The binder covers a patch of a bacterial nucleotidyltransferase where a helix exposes leucine and isoleucine side chains, bordered by loops and acidic residues. It is an 80-residue minibinder that meets this surface with its helices and N-terminal loop.

Target sequence: MKIHIDKKALAEFCRRHRIRKLAFFGSVLRDDFGPASDVDVLVEFESGARVGLIRLAGIENELSELLGRKVDLNTPGCLSPYFRDEVLREAEVVHEQA

Starting binder: PPDDFDLEKQDEALEDLLNMDPEELREYIKKEGSSPDEKISEFDRAIDKAKRFADHGSPEMQSVLRKLKKVKKLIIELKN

In silico complex, binder last:
Amino acid sequence: MKIHIDKKALAEFCRRHRIRKLAFFGSVLRDDFGPASDVDVLVEFESGARVGLIRLAGIENELSELLGRKVDLNTPGCLSPYFRDEVLREAEVVHEQA
Amino acid sequence: PPDDFDLEKQDEALEDLLNMDPEELREYIKKEGSSPDEKISEFDRAIDKAKRFADHGSPEMQSVLRKLKKVKKLIIELKN
Repeated sequence: MKIHIDKKALAEFCRRHRIRKLAFFGSVLRDDFGPASDVDVLVEFESGARVGLIRLAGIENELSELLGRKVDLNTPGCLSPYFRDEVLREAEVVHEQA
Repeated sequence: PPDDFDLEKQDEALEDLLNMDPEELREYIKKEGSSPDEKISEFDRAIDKAKRFADHGSPEMQSVLRKLKKVKKLIIELKN
């Protein structure tokens, strides 16, 4: 992982937003991660959370503030079908509810 | 596990906003604890997010995008 993660703050963030699982993927996991790179994040929400675009974009903004980097927030259903399985396999989970 | 991203609920909520008259829309913004500028920023972020999905998305995502843009215009008109 090419960024520092405050796991306590991240766990509280996930609980507040009803995020069941949060993972990083893409360049933040690799040596080609640079100062201008966005941080690719994959989230799965709790069953029944019913998150729409306004709330999703707000969550993205809050996570960007928490990490100090621009975040590109994704869900499994919104990933490119061409890359979806590869992303799901490469992702590094940093928070997951029991 | 199911993806609980709910476009249908978002679409319905936006349609309700589009059916408001200007005074109802002002009260909506106040009830949310927002200013018109803050609400416009929320809609801009949502519009930008939807655009990242629109090329790969469903007709449902495109409907939400259209409604986001329409509500944003109404809020801009409230400022003027």

All structures and binding effects here are computed, not measured, and reflect a model's judgment of the interface. Each design mutates the parent sequence, the best binder so far, and is discarded unless predicted to improve on it. Residues belong to the binder unless marked as the target's.

## Design 1

Q: Do aspartate 3 to asparagine, alanine 13 to isoleucine and phenylalanine 43 to tyrosine enhance affinity, reduce it or leave it alone?

A: They enhance predicted affinity and enter the parent sequence. Asn3 settles against target Phe45, while Asp4 takes over Asp3's hydrogen bonds to target Thr75 and Gly77. Tyr43 still meets target Ile54, and Ile13 makes no lasting contact. The rearranged loop may help, but no mutation can be credited alone.

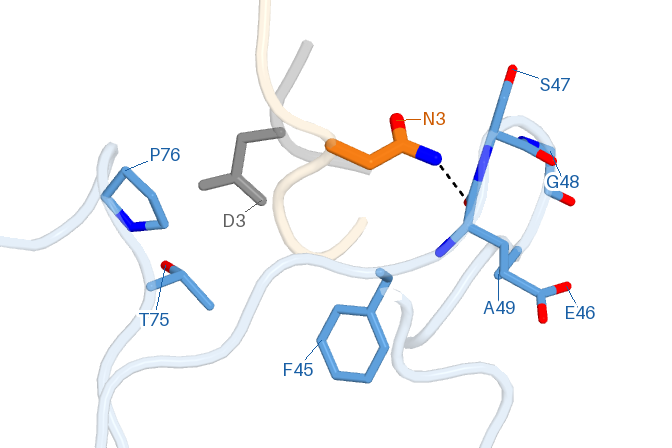
Aspartate 3 (gray) to asparagine (orange), with target residues including Phe45 and Thr75 in blue. The close-ups each come from a single predicted structure, whose polar contacts are dashed; the text counts only contacts that most of the models share.

## Design 2

Q: Do leucine 14 to tryptophan and leucine 68 to arginine make a stronger binder?

A: No, it is predicted to be much weaker, with no reliable placement on the target. In the parent, Leu68 rests on target Ile54 and Leu14 grazes it. Bulk and charge probably fit poorly around that hydrophobic side chain.

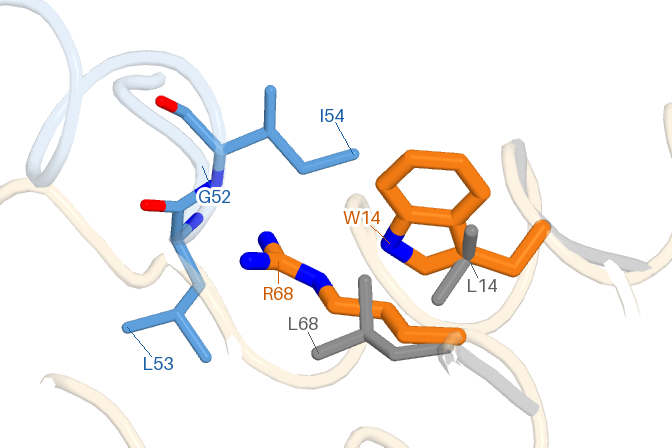
Leucine 14 to tryptophan and leucine 68 to arginine, overlaid on the parent's pose near target Ile54.

## Design 3

Q: Asparagine 3 to valine, glutamine 10 to tyrosine and leucine 14 to methionine: stronger, weaker or unchanged?

A: Much weaker, the model predicts, and the binding geometry is uncertain. Gln10 normally hydrogen-bonds to the backbone of target Leu53 and Ile54, which a bulky ring may be unable to do. The other mutations could contribute.

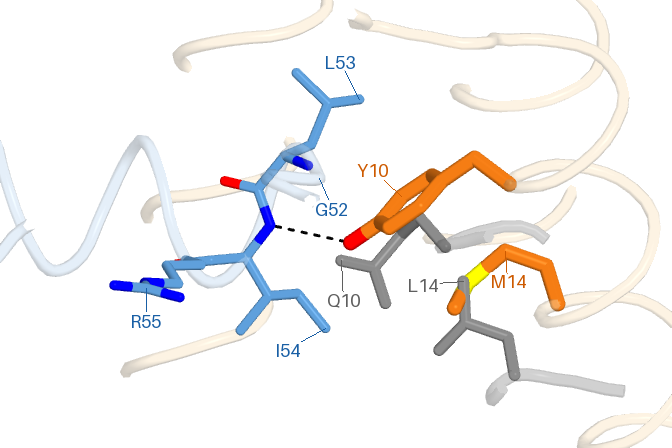
Glutamine 10 to tyrosine and leucine 14 to methionine, near target Leu53 and Ile54.

## Design 4

Q: Suppose we change proline 2 to glutamate and phenylalanine 5 to valine. Is that an upgrade?

A: Yes, a predicted upgrade, and both carry forward. Val5 retains the ring's contacts with target Leu56 and Cys78, trading target Leu53 for Gly52. A smaller hydrophobic group may sit more comfortably here, though Glu2 could matter despite having no stable contact.

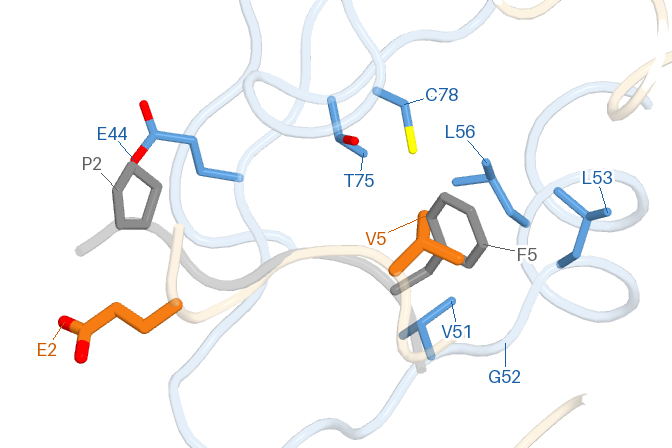
Proline 2 to glutamate and phenylalanine 5 to valine, with target Glu44, Leu56 and Cys78.

## Design 5

Q: Are valine 5 to leucine and arginine 52 to asparagine affinity-enhancing, affinity-reducing or neutral?

A: Neutral in the prediction, so the parent sequence stays. Leu5 still touches target Leu56 and Cys78. Asn52 gives up a salt bridge to target Asp72 but also removes a positive charge near target Lys70, effects that may cancel.

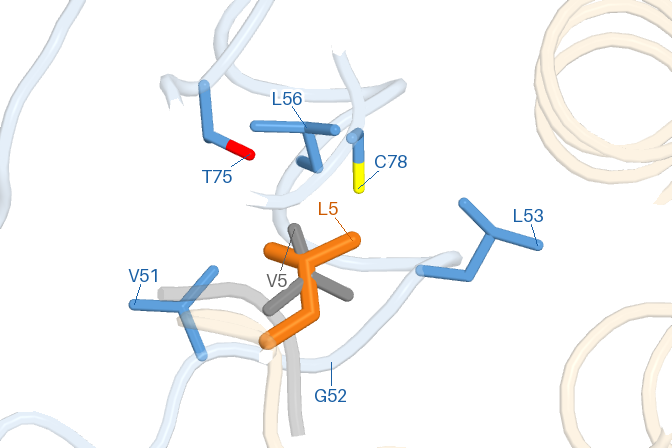
Valine 5 to leucine, with target Val51, Leu56 and Cys78.

## Design 6

Q: Is binding stronger with tyrosine 43 to valine and alanine 46 to phenylalanine?

A: No, predicted binding is far weaker, and no convincing complex emerges. Both original residues lie against target Ile54. Phenylalanine may crowd a space that fits alanine, while valine may fall short of tyrosine's reach.

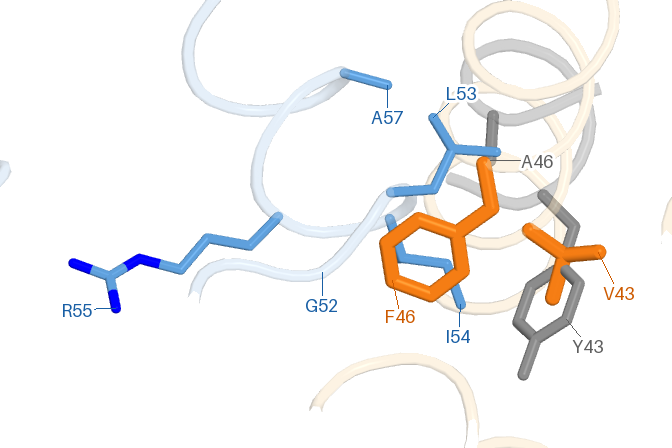
Tyrosine 43 to valine and alanine 46 to phenylalanine, overlaid on the parent's pose around target Ile54.

## Design 7

Q: Where do asparagine 3 to leucine and aspartate 6 to alanine belong: stronger, weaker or no change?

A: Far weaker, as modelled. Ala6 keeps the backbone hydrogen bond to target Val51 but cannot form the salt bridge with target Arg50. Residue 3 loses its backbone bond to target Phe45. Together, these losses plausibly loosen the loop.

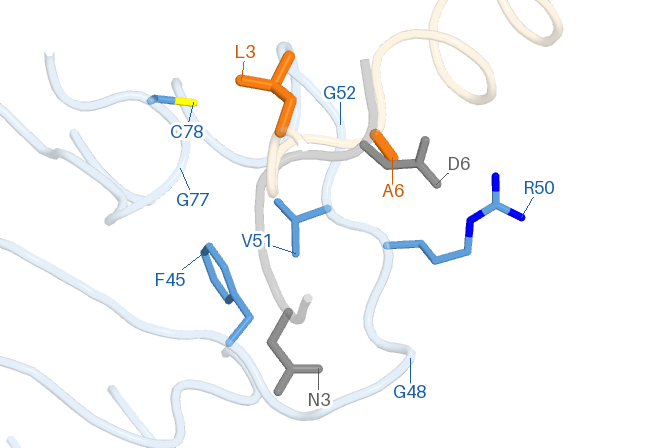
Asparagine 3 to leucine and aspartate 6 to alanine, with target Phe45, Arg50 and Val51.

## Design 8

Q: Would tyrosine 43 to arginine and phenylalanine 53 to tyrosine be an upgrade?

A: No, a large predicted downgrade, without a trustworthy pose. Tyr43 covers target Ile54 in the parent, and Phe53 covers target Leu53, Leu56 and Cys78. Both mutations bring polarity to a greasy surface, which is probably costly.

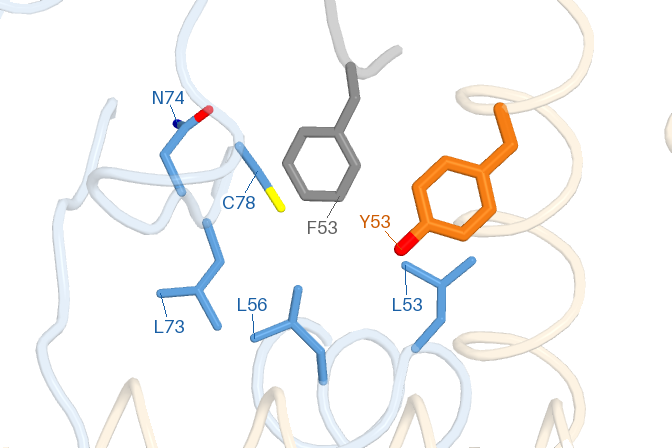
Phenylalanine 53 to tyrosine, overlaid on the parent's pose beside target Leu53, Leu56 and Cys78.

## Design 9

Q: Do valine 5 to arginine and glutamine 10 to arginine raise, lower or preserve affinity?

A: They sharply lower predicted affinity. Arg5 leaves target Leu56 and Cys78, and Arg10 abandons glutamine's hydrogen bonds to lie against target Arg50 and Val51. The binder shifts, and Asp6 loses its hold. Long, positive side chains seem ill suited to at least one of these sites.

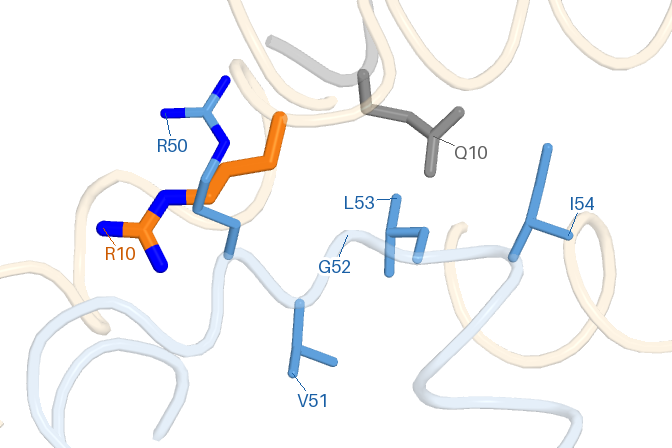
Glutamine 10 to arginine, with target Arg50 through Ile54.

## Design 10

Q: Do aspartate 4 to glutamate and phenylalanine 53 to tyrosine strengthen binding?

A: No, computed binding is much weaker. Glu4 touches target Thr75 but loses the hydrogen bonds to it and target Gly77, suggesting that length matters even with charge preserved. Tyr53 loses contact with target Leu56, so either mutation could be responsible.

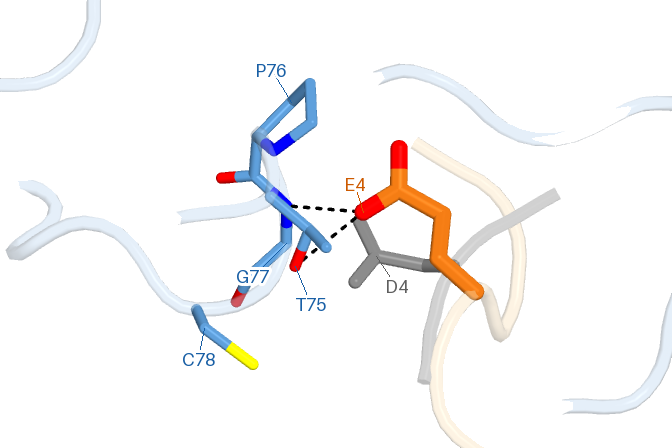
Aspartate 4 to glutamate, with target Thr75 through Cys78.

## Design 11

Q: Aspartate 4 to serine, alanine 46 to aspartate and arginine 52 to histidine: stronger, weaker or the same?

A: Predicted to be far weaker, with no dependable structure for the complex. Asp46 would put a charge against target Ile54, a likely penalty. Asp4's hydrogen bonds and Arg52's salt bridge are also at risk.

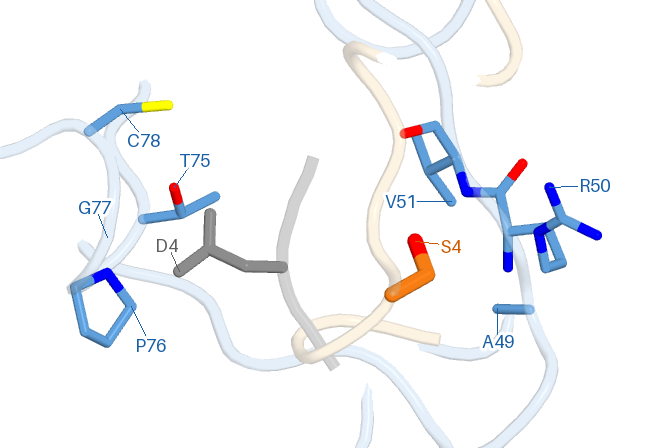
Aspartate 4 to serine, overlaid on the parent's pose near target Thr75 and Gly77.

## Design 12

Q: Suppose we swap aspartate 6 to isoleucine and arginine 45 to tryptophan. An upgrade?

A: No, a steep downgrade in the model, which cannot place the binder with confidence. Isoleucine cannot replace Asp6's charge pairing with target Arg50, and tryptophan may fit poorly where flexible Arg45 meets target Asn61.

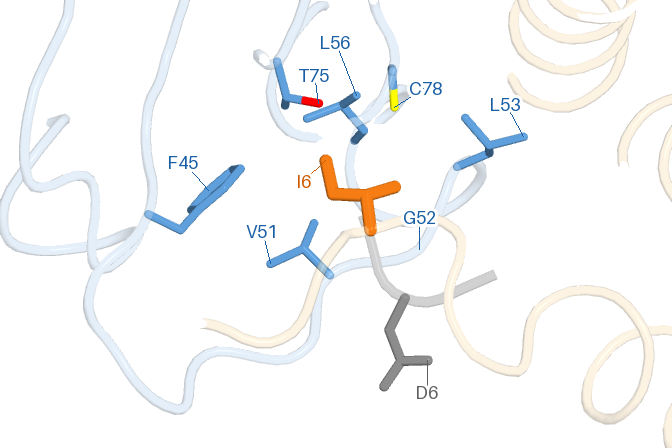
Aspartate 6 to isoleucine, with target residues including Val51 and Gly52.

## Design 13

Q: How do aspartate 6 to glutamate, lysine 49 to methionine and arginine 52 to histidine affect affinity?

A: They greatly reduce predicted affinity. Glu6 preserves the salt bridge to target Arg50. Met49 keeps lysine's packing but loses its salt bridges to target Glu60 and Asp72 and its hydrogen bond to target Leu73's backbone. His52 also lets go of target Asp72. Since design 5 tolerates losing Arg52, the change at Lys49 is the likelier cause.

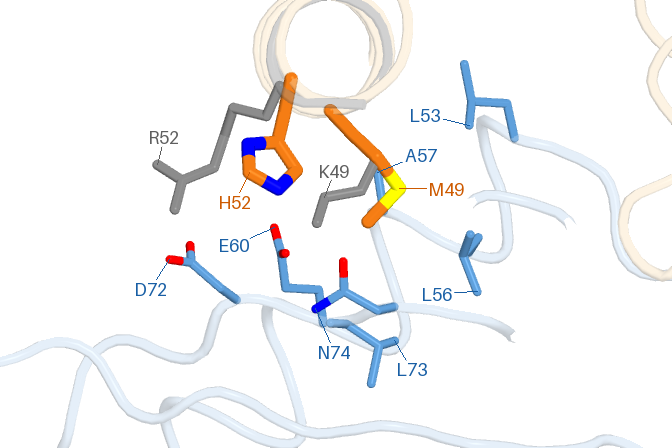
Lysine 49 to methionine and arginine 52 to histidine, with target Glu60, Asp72 and Leu73.

## Design 14

Q: Is the binder stronger with lysine 9 to glutamate, lysine 49 to glycine and arginine 52 to threonine?

A: No, it is expected to be much weaker, and its pose is unresolved. Glu9 might suit nearby target Arg50, but the positive charges facing target Glu60 and Asp72 disappear. Glycine may also destabilize the binder's third helix.

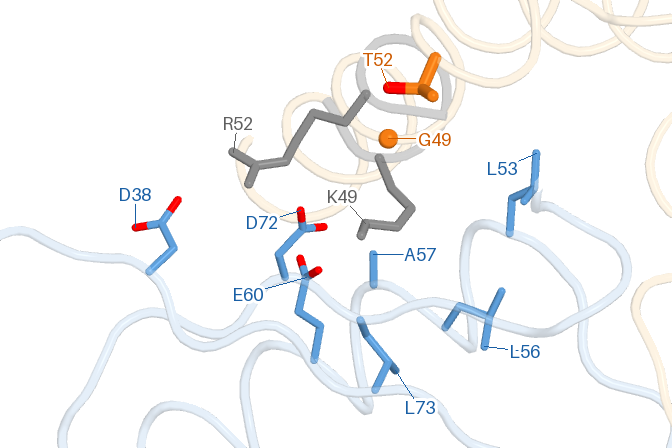
Lysine 49 to glycine and arginine 52 to threonine, with target Glu60 and Asp72.

## Design 15

Q: Which bin fits valine 5 to methionine with glutamine 10 to glutamate: stronger, weaker or no change?

A: No real predicted change, so neither is kept. Met5 holds valine's contacts and adds target Leu53. Glu10, shaped much like glutamine, maintains the hydrogen bonds to the backbone of target Leu53 and Ile54.

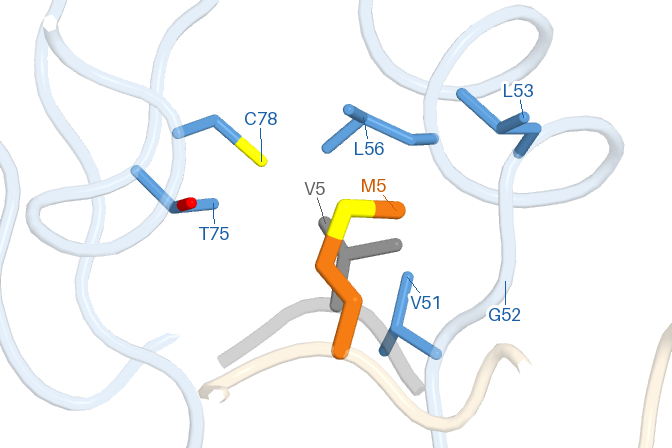
Valine 5 to methionine, with target Leu53, Leu56 and Cys78.

## Design 16

Q: Would glutamine 10 to aspartate and phenylalanine 53 to leucine upgrade binding?

A: No, the prediction is more of a wash, and the parent sequence stands. Asp10 still reaches the same stretch of target backbone. The binder's Leu53 holds target Cys78 but loses target Leu53 and Leu56. A new salt bridge from Glu12 to target Arg50 may compensate.

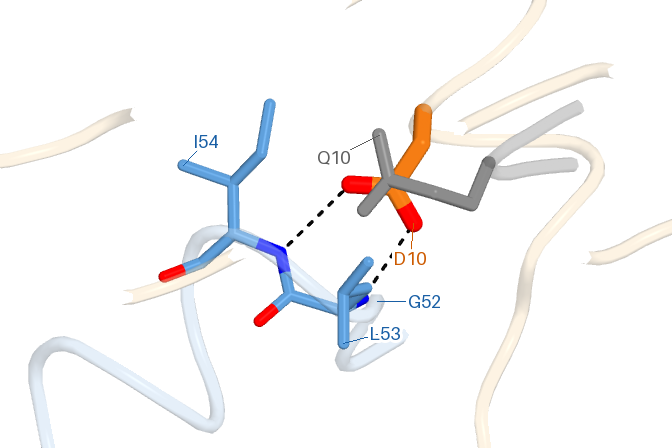
Glutamine 10 to aspartate, with target Gly52, Leu53 and Ile54.

## Design 17

Q: Are aspartate 4 to asparagine, valine 5 to phenylalanine and lysine 49 to glutamine enhancing, reducing or neutral for affinity?

A: Strongly reducing, by prediction, with no credible docked arrangement. Uncharged Gln49 cannot form salt bridges with target Glu60 and Asp72. Asn4 may weaken the loop's hydrogen bonds, and Phe5 reverses part of design 4.

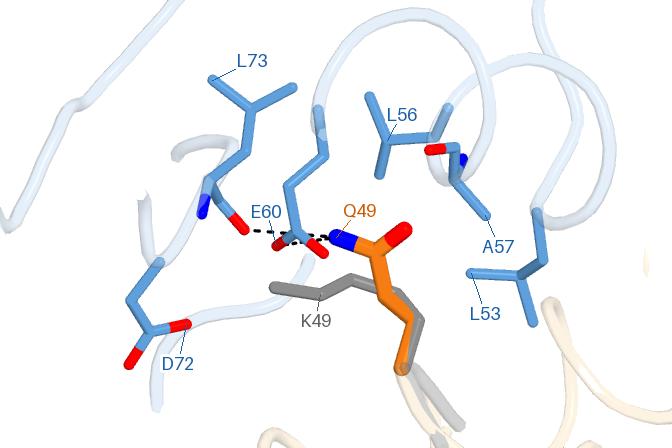
Lysine 49 to glutamine, with target Glu60, Asp72 and Leu73.

## Design 18

Q: Do lysine 9 to serine and methionine 61 to isoleucine give a stronger binder?

A: Yes, stronger as predicted, and both are kept. Ser9 only brushes target Arg50, where Lys9 lay against it, perhaps easing repulsion between positive charges. Ile61 loses methionine's faint contact with target Leu53, which now meets Val5 and Leu7 instead of Lys49. The contacts do not settle which mutation helps.

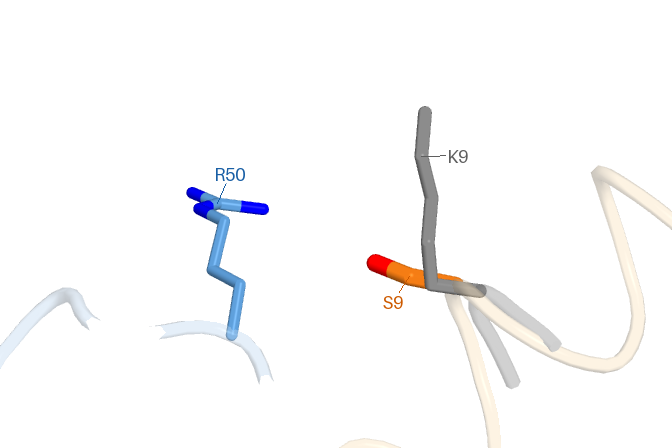
Lysine 9 to serine, beside target Arg50.

## What this target wants

Design 18 is the best overall, combining the mutations of designs 1, 4 and 18. It has a confidently modelled interface and is predicted to bind far better than the start.

Final binder: PENDVDLESQDEILEDLLNMDPEELREYIKKEGSSPDEKISEYDRAIDKAKRFADHGSPEIQSVLRKLKKVKKLIIELKN

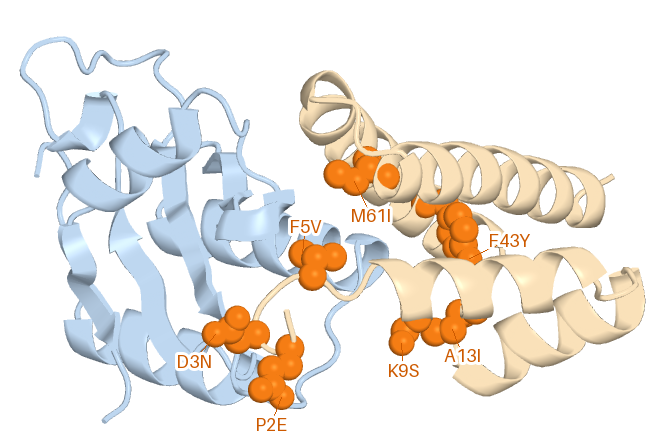
The final complex, with the target pale blue, the binder pale orange and side chains changed from the start as orange spheres.

Because mutations come in groups, these preferences are inferences. Near the N-terminus, the predictions favor Asp4 for target Thr75 and Gly77, and an acid at position 6 for target Arg50. Position 5 suits valine, leucine or methionine against target Leu56 and Cys78. Position 10 calls for a hydrogen-bond acceptor (glutamine, glutamate or aspartate) facing the backbone of target Leu53 and Ile54.

Around target Ile54, they favor a small Ala46 with Tyr43 and Leu68. Position 53 accepts phenylalanine or leucine against target Cys78. Lys49 appears to be the key partner for target Glu60 and Asp72, with Arg52 more dispensable.

The predictions argue against added charge or bulk around target Ile54, arginine at position 5, arginine or tyrosine at 10, tyrosine at 53, and removing the charge at 6 or 49.